# Side-chain swaps in a nanobody designed against HigB

The target was the bacterial mRNA interferase HigB.

Target sequence: MKVHLIKKQSIEDYVVKNARARASFEIWLSILKRADWNEPSEIVSTFNKADIIGKGTNRVVFNIAGNNYRMICKYHFGATRVHLFIQWIGTHAEYTKLCNEGKQFDINNY

Starting nanobody, numbered sequentially rather than by an antibody scheme: QWQLVESGGGLVQAGGSLRLSCTASGFTFSIFDMGWYRQTAGNEREWVALILDDGLTAYADSVKGRFTISRDNAKNTVYLQMNSLKPEDTAVYYCTAELYRGDDGLRTYWGQGTPVTVSS

This is the structural model for those sequences.
């Protein structure tokens, strides 16, 4: 199934303020455009550093630009497409702080 | 046994409005993601709208700004408010309930469909 990203504008808003991230997010978007997923494990097959964080939250964390950025998405596998909702974007250090507070499971900035 | 029952379809003039309802039974409604699909004769089912268990929504480009999906977990019901209807919205509308169950994959329930006809 093709992947529907909600919303690509959230990435643009982030990279305008964090210009060093732009090239790496563009690579991520190009890979996502070609993805064909039928189950959540295939997310990790496509992005092998991605981390499905479990607890029934349907959330995945992407590594962007190696270890520099993290993006939390909530996924939904529909009958005809996968929906991927951007929840949060930040640096690795900001993600570590988020995890120390237990907020990675429910934060929604977008 | 699970059940999804759509209602509220019918005949409406272009520019008019309809509200579709889908009432669920036989499963824990509050943890399912709910959606609407539509189908015209000879074509594949088209995704229309999605509402997640936590209330996040998404819409097909063709219906954005005209259609609104909502849910009432106390009534086990999902709604599709359809405004500014066009003849191209004519289809059979299907309610869906979807849940991911670990490594066993996706559980999908389909309603029987409710026909909508938009006349010019």
């Amino acid at each position: 199934m093709k992947v529907h990203l909600i919303k690509k504008q959230s990435i643009e808003d982030y990279v305008v303020k964090n210009a060093r991230a732009r090239a790496s997010f563009e690579i991520w978007l190009s890979i996502l455009k070609r993805a064909d997923w039928n189950e959540p494990s295939e997310i990790v097959s496509t992005f092998n550093k991605a981390d499905i964080i479990g607890k029934g939250t349907n959330r995945v964390v992407f590594n962007i630009a190696g270890n520099n950025y993290r993006m939390i998405c909530k996924y939904h596998f529909g009958a005809t497409r996968v929906h991927l909702f951007i929840q949060w974007i930040g640096t690795h250090a900001e993600y570590t702080k988020l995890c120390n507070e237990g907020k990675q499971f429910d934060i929604n900035n977008y | 046994q699970w059940q999804l029952v759509e209602s509220g379809g019918g005949l409406v003039q272009a520019g008019g409005s309809l509200r579709l309802s889908c009432t669920a039974s036989g499963f824990t409604f509050s943890i399912f993601d709910m959606g609407w699909y539509r189908q015209t004769a000879g074509n594949e089912r088209e995704w229309v709208a999605l509402i997640l268990d936590d209330g996040l929504t998404a819409y097909a480009d063709s219906v954005k700004g005209r259609f609104t999906i909502s849910r009432d977990n106390a009534k086990n019901t999902v709604y599709l408010q359809m405004n500014s209807l066009k003849p191209e919205d004519t289809a059979v509308y299907y309610c869906t309930a979807e849940l991911y169950r670990g490594d066993d994959g996706l559980r999908t329930y389909w309603g029987q469909g409710t026909p909508v006809t938009v006349s010019s």

All structures and changes in binding described here were computed, not measured.

## CDR2 and the neighbouring loops

The first variant changed alanine 58 to valine in the nanobody's CDR2, where the alanine rested against the target's Ile6 and Phe85. With this swap, predicted binding weakened. Val58 touched the same residues and reached no new ones, which suggested that alanine already filled the available space and that the branched side chain only crowded it.

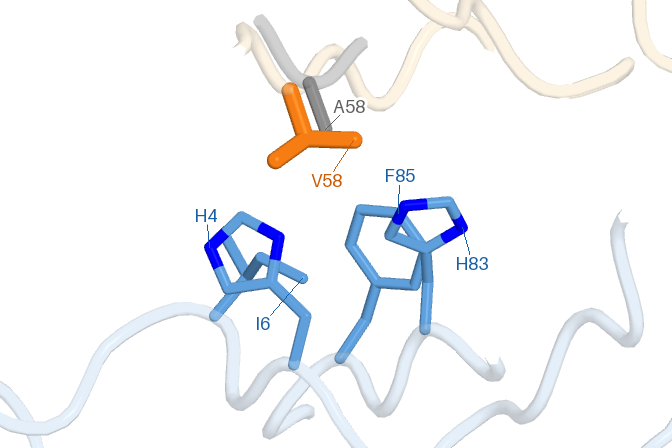
Alanine 58 to valine, with the old side chain in gray, the new one in orange and the target's His4, Ile6, His83 and Phe85 in blue. Dashes in these pictures mark polar contacts in a single prediction; only those that persist from model to model count as bonds in the text.

Also in CDR2 of the starting design, leucine 56 to histidine replaced a side chain that lay against the target's Phe85. The modelled effect was a probable impairment. His56 kept that contact and formed hydrogen bonds to the target's Asn108 and the backbone of its Tyr110. These may not have made up for the loss of leucine's nonpolar surface, since polar groups must give up bonds to water in order to pair with each other.

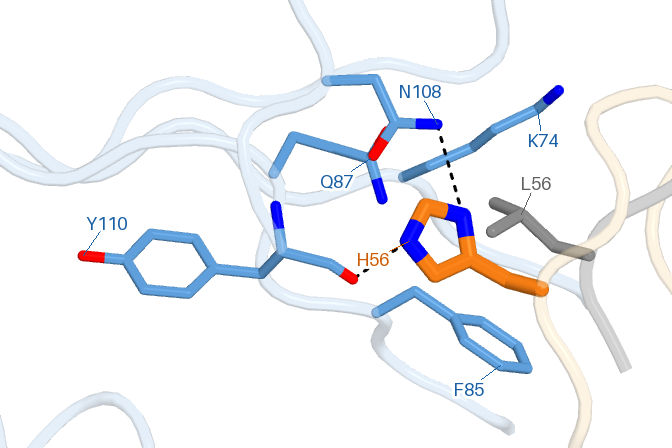
Leucine 56 to histidine, with the target's Phe85, Asn108 and Tyr110.

In CDR3, leucine 106 to isoleucine altered a residue in contact with the target's Phe77. The swap seemed not to matter for predicted binding, and it was not kept. Ile106 met the same ring, so an aliphatic side chain of equal size apparently served about as well despite its different branching.

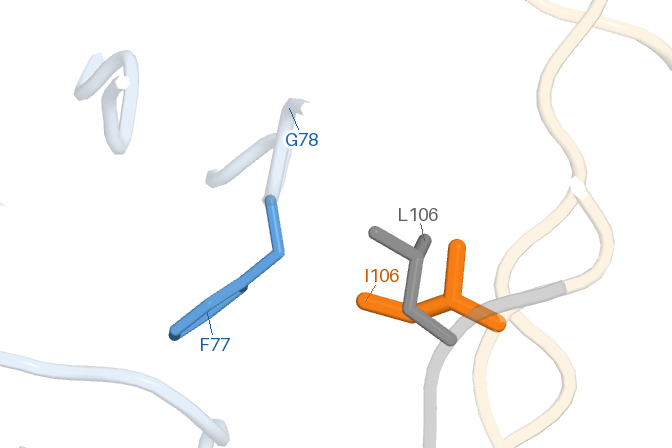
Leucine 106 to isoleucine, with the target's Phe77 and Gly78.

The next variant changed leucine 52 to tryptophan in CDR2, where the leucine nestled among the target's Lys74, His76 and Phe85. With tryptophan there, computed binding weakened sharply. The nanobody could no longer be placed reliably on HigB, so no new contacts could be assigned. The rigid indole was probably too large for a space bounded by these strand residues.

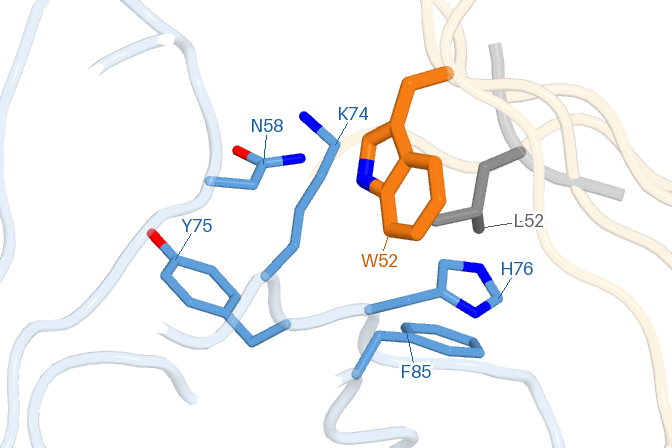
Leucine 52 to tryptophan, with the target's Lys74, His76 and Phe85.

In CDR1, aspartate 33 to tyrosine replaced a short acidic side chain that touched the target's His76. The prediction was a probable impairment, and a large one. The geometry of the complex became uncertain. The ring may have been too bulky, or the carboxylate may have been a useful neighbour for the histidine, but the swap changed size and charge together and could not separate them.

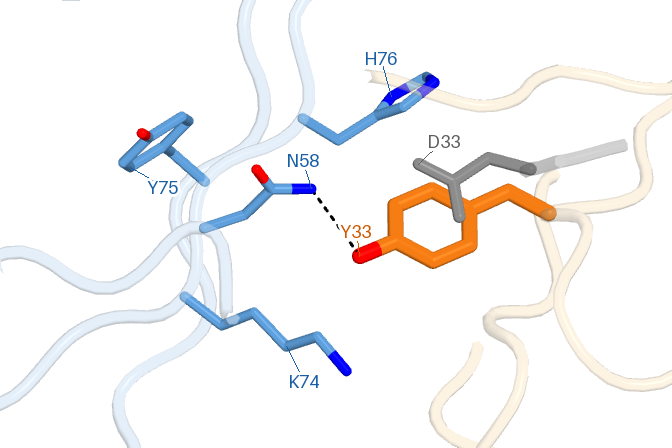
Aspartate 33 to tyrosine, with the target's Asn58, Lys74, Tyr75 and His76.

Tyrosine 100 to phenylalanine removed the hydroxyl from a CDR3 ring that leaned on the target's Pro40. This seemed to hurt predicted binding. Phe100 still met the proline, so the contacts did not explain the loss. The hydroxyl may have suited a partly solvent-exposed site, although it had shown no steady hydrogen bond to HigB.

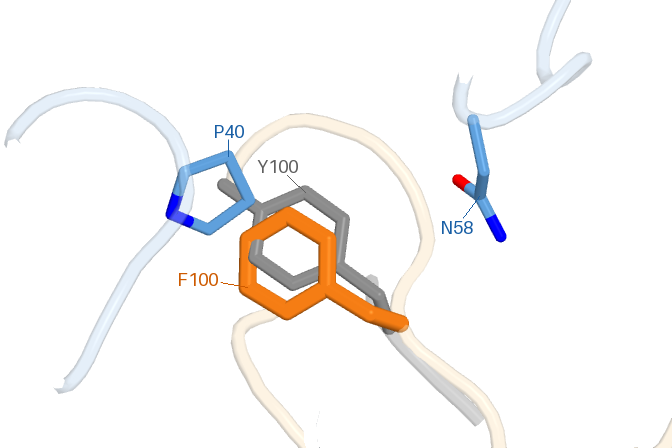
Tyrosine 100 to phenylalanine, with the target's Pro40 and Asn58.

Back in CDR2, leucine 50 to asparagine changed a residue that sat against the target's His76, His83 and Phe85. With asparagine in its place, modelled binding fell steeply, and no dependable arrangement of the two proteins emerged. Asparagine is not much smaller than leucine, so polarity was the likelier cause. An amide is costly to bury among rings unless it finds hydrogen-bond partners.

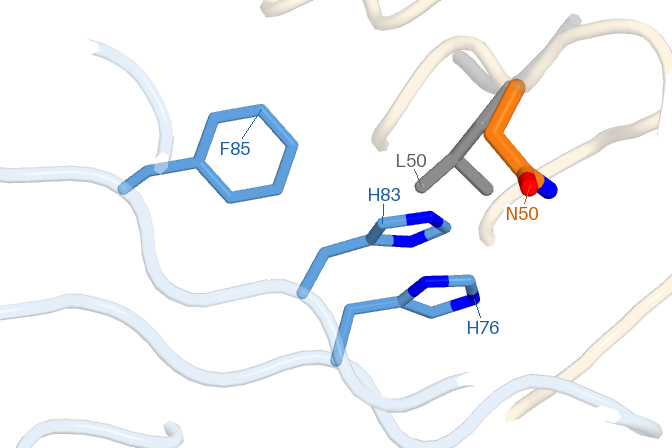
Leucine 50 to asparagine, with the target's His76, His83 and Phe85.

## Nanobody position 56 and the target's Phe85

The starting nanobody was still the best design so far when leucine 56 to valine shortened its contact with the target's Phe85. The computed result was a probable severe impairment. The variant's position on HigB was too uncertain for contacts to be read. Valine branches close to the backbone and may have failed to reach the ring as leucine had.

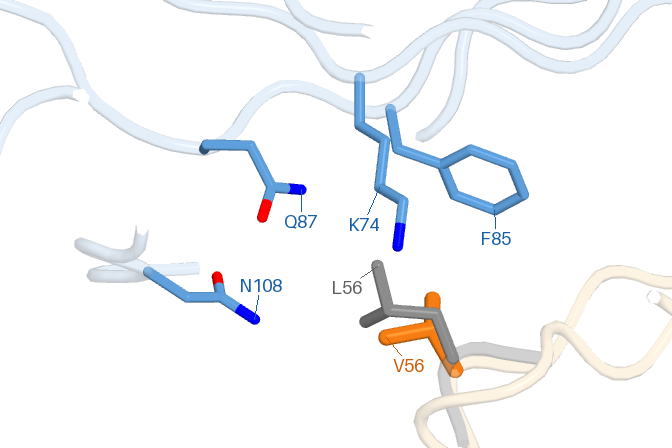
Leucine 56 to valine, with the target's Lys74, Phe85, Gln87 and Asn108.

Leucine 56 to phenylalanine put an aromatic side chain where the leucine had met the target's Phe85. The swap seemed to hurt predicted binding badly, and it gave no trustworthy model of the complex. Aromatic rings often pair well, but nonpolar character alone was apparently not enough here. A flat, rigid ring may not have fitted the space that leucine occupied.

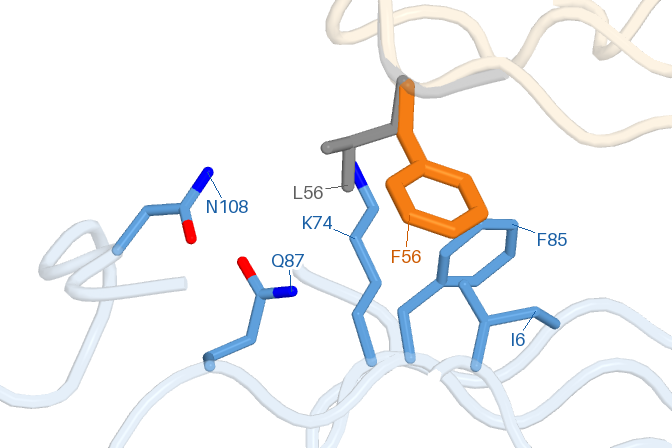
Leucine 56 to phenylalanine, laid onto the earlier design's pose, with the target's Ile6, Lys74, Phe85, Gln87 and Asn108.

Leucine 56 to tyrosine exchanged the same partner of the target's Phe85 for a ring bearing a hydroxyl. With this swap, predicted binding weakened greatly, and the placement was again unresolved. A shorter side chain and three different rings had now all fared worse than leucine, histidine least so. The position therefore appeared to depend on leucine's particular length and shape.

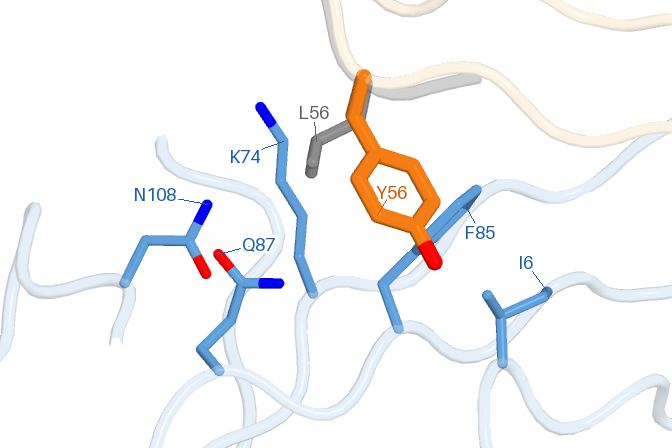
Leucine 56 to tyrosine, laid onto the earlier design's pose, with the target's Ile6, Lys74, Phe85, Gln87 and Asn108.

## Loop residues outside the contact surface

In CDR3, leucine 99 to arginine changed a residue that had no lasting contact with HigB. The modelled effect was a probable improvement, and this variant became the best design so far. Arg99 did not engage the target consistently either, so direct contacts did not account for the gain. Trading a nonpolar side chain for a charged one may have favored a loop shape that suited its neighbours, the nanobody's Glu98 and Tyr100, both of which touched HigB.

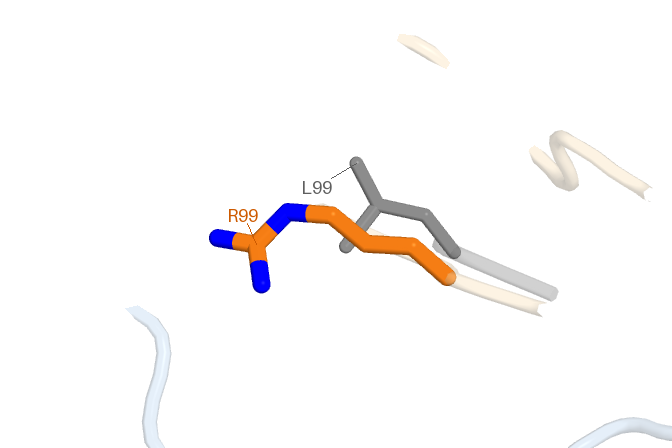
Leucine 99 to arginine, with no target residue near enough to be drawn.

On the design carrying Arg99, aspartate 104 to glutamate lengthened another CDR3 residue that stood clear of the target. This seemed to make no difference to predicted binding, and the aspartate was retained. Glu104 also stayed clear of HigB. With the charge preserved and no partner in reach, an extra methylene group presumably changed little.

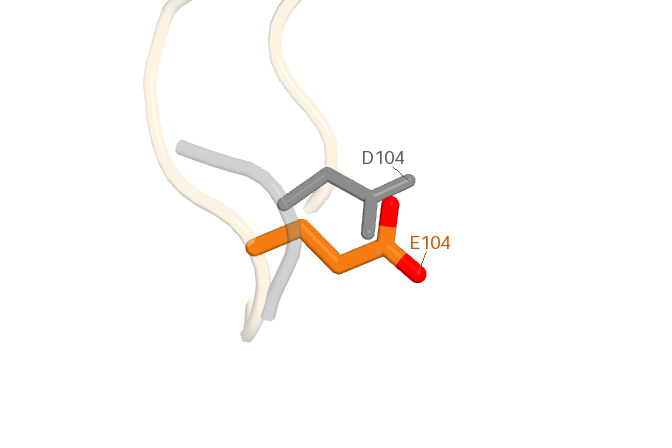
Aspartate 104 to glutamate, with no target residue near enough to be drawn.

In CDR1, isoleucine 31 to threonine replaced a side chain with no regular partner on HigB. With threonine, computed binding improved, and the swap was carried forward alongside Arg99. Thr31 found no regular partner either, leaving the gain unexplained by contacts. Threonine keeps isoleucine's branching near the backbone but is smaller and more polar, which may have suited a loop position open to water.

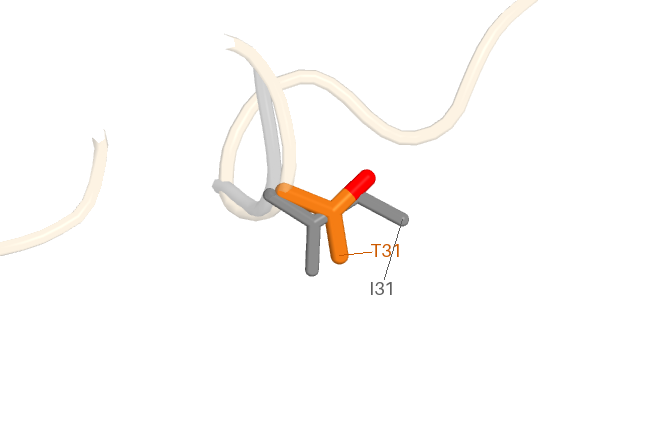
Isoleucine 31 to threonine, with no target residue near enough to be drawn.

## The CDR3 and CDR1 contacts

In the best design so far, now carrying Thr31 and Arg99, leucine 106 to tyrosine changed a CDR3 residue that only grazed the target's Phe77. The prediction was a probable impairment. Tyr106 lay against Phe77 and formed a hydrogen bond to its backbone, so the local contacts looked richer and gave no reason for the loss. Making room for the larger ring may have strained the loop.

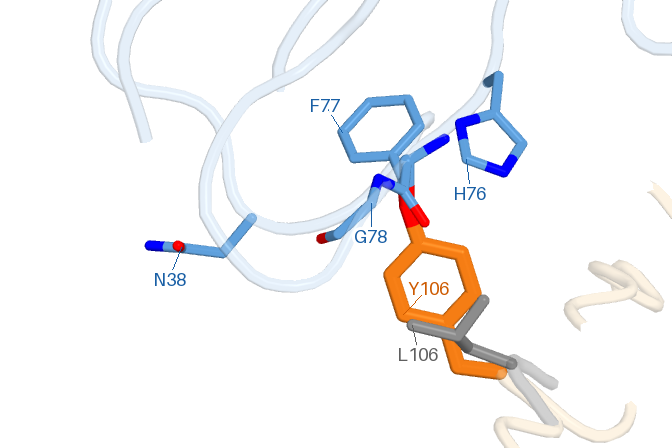
Leucine 106 to tyrosine, with the target's Asn38, His76, Phe77 and Gly78.

Aspartate 33 to methionine placed a flexible, uncharged side chain where the CDR1 aspartate had touched the target's His76. This seemed to hurt modelled binding severely. Met33 still touched His76, but the nanobody's Leu50 no longer did. In the nanobody's framework, Tyr37 lost its packing against the target's Ala79 and gained a hydrogen bond to the target's Thr80. Methionine may have shifted the histidine relative to CDR2. Like tyrosine before it, it was both larger than aspartate and neutral, so either property could have been responsible.

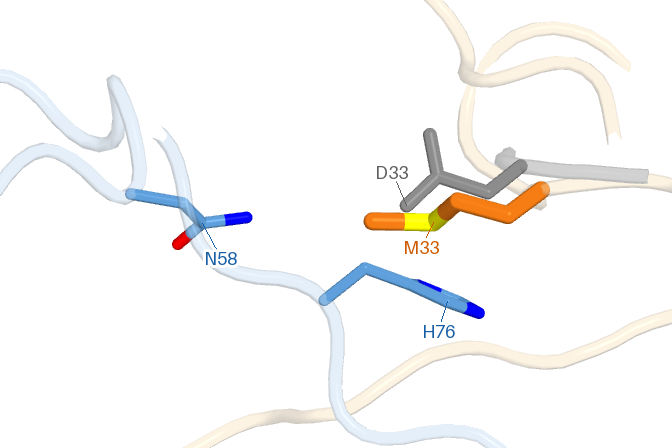
Aspartate 33 to methionine, with the target's Asn58 and His76.

Tyrosine 100 to leucine replaced the CDR3 ring resting on the target's Pro40 with an aliphatic side chain. With this swap, predicted binding weakened. Leu100 kept the proline contact, as phenylalanine had, so merely touching that residue was evidently not sufficient. Both replacements lacked tyrosine's hydroxyl and its full reach, and either feature may have mattered.

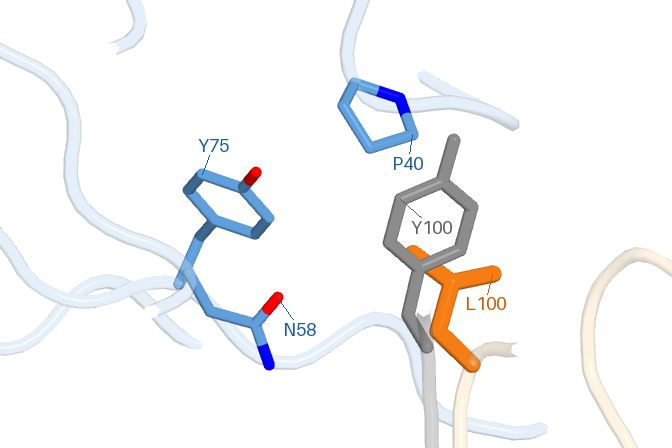
Tyrosine 100 to leucine, with the target's Pro40, Asn58 and Tyr75.

Threonine 108 to valine exchanged a hydroxyl for a methyl group at a CDR3 position that had no persistent contact with HigB. The computed effect was a probable improvement, and the swap joined Thr31 and Arg99 in the best design so far. Val108 settled against the target's Ala79, and the nanobody's Tyr100 gained a contact with the target's Phe77. In the framework, Tyr37 gave up both its packing and its backbone hydrogen bond with the target's Ala79 and bonded to the target's Thr80 instead, while the nanobody's Trp47 lost touch with the target's His4. Valine probably offered the alanine a better nonpolar partner at almost the same size, although the wider rearrangement may also have contributed.

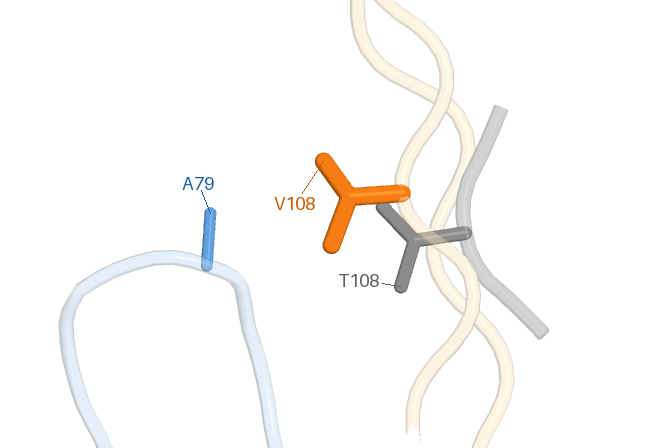
Threonine 108 to valine, with the target's Ala79.

On that design, leucine 106 to valine shortened a CDR3 side chain that lightly brushed the target's Phe77, Gly78 and Ala79. The swap seemed to hurt predicted binding greatly. Val106 rested on the target's Phe77, and the nanobody's Trp47 regained its contact with the target's His4, neither of which explained so large a loss. Isoleucine had been tolerated here whereas tyrosine and valine were not, suggesting that the loop needed a side chain of about leucine's size, although the three swaps were made on different backgrounds.

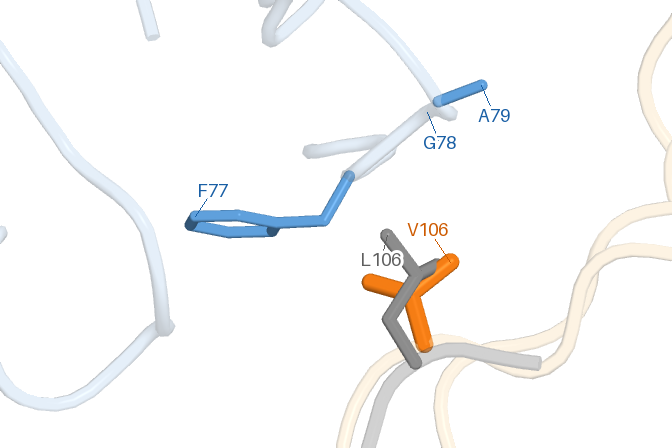
Leucine 106 to valine, with the target's Phe77, Gly78 and Ala79.

## The interface as a whole

The best design overall combined isoleucine 31 to threonine, leucine 99 to arginine and threonine 108 to valine. Its predicted binding was far better than that of the starting nanobody, and its interface was modelled with confidence.

Final sequence: QWQLVESGGGLVQAGGSLRLSCTASGFTFSTFDMGWYRQTAGNEREWVALILDDGLTAYADSVKGRFTISRDNAKNTVYLQMNSLKPEDTAVYYCTAERYRGDDGLRVYWGQGTPVTVSS

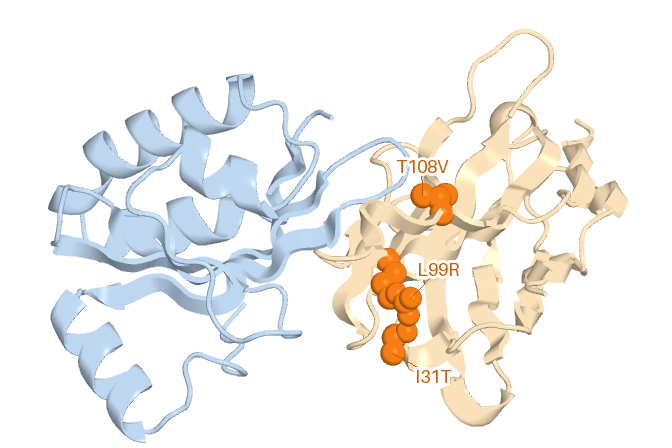
The whole final complex, with HigB in pale blue, the nanobody in pale orange and the side chains that differ from the start as orange spheres.

The predictions favored a binder that covered the target's strand residues Lys74, His76, His83 and Phe85 with closely fitting aliphatic side chains. The nanobody's Leu50, Leu52, Leu56 and Ala58 all converged on the target's Phe85, and every replacement tried among them weakened modelled binding. Around this patch, the nanobody's Asp53 and Asp54 formed salt bridges with the target's Lys74, and its Glu98 formed hydrogen bonds to the target's His76 and Ala79 backbone. From the framework, Tyr37 bonded to the target's Thr80, and Trp47 lay against the target's Arg81 and His83. These surrounding residues were never swapped, so their importance was inferred from the structure alone.

Elsewhere on the nanobody, the predictions favored a short, acidic aspartate at 33, tyrosine at 100 against the target's Glu39, Pro40 and Phe77, a leucine-sized aliphatic residue at 106, and a small nonpolar valine at 108 against the target's Ala79. Away from the contact surface, they preferred polar Thr31 and charged Arg99 to the original nonpolar residues. They disfavored added bulk at 33, 52 and 58, a polar amide at 50, loss of the tyrosine at 100, and rings or shorter side chains at 56 and 106, even where the replacement brought new hydrogen bonds.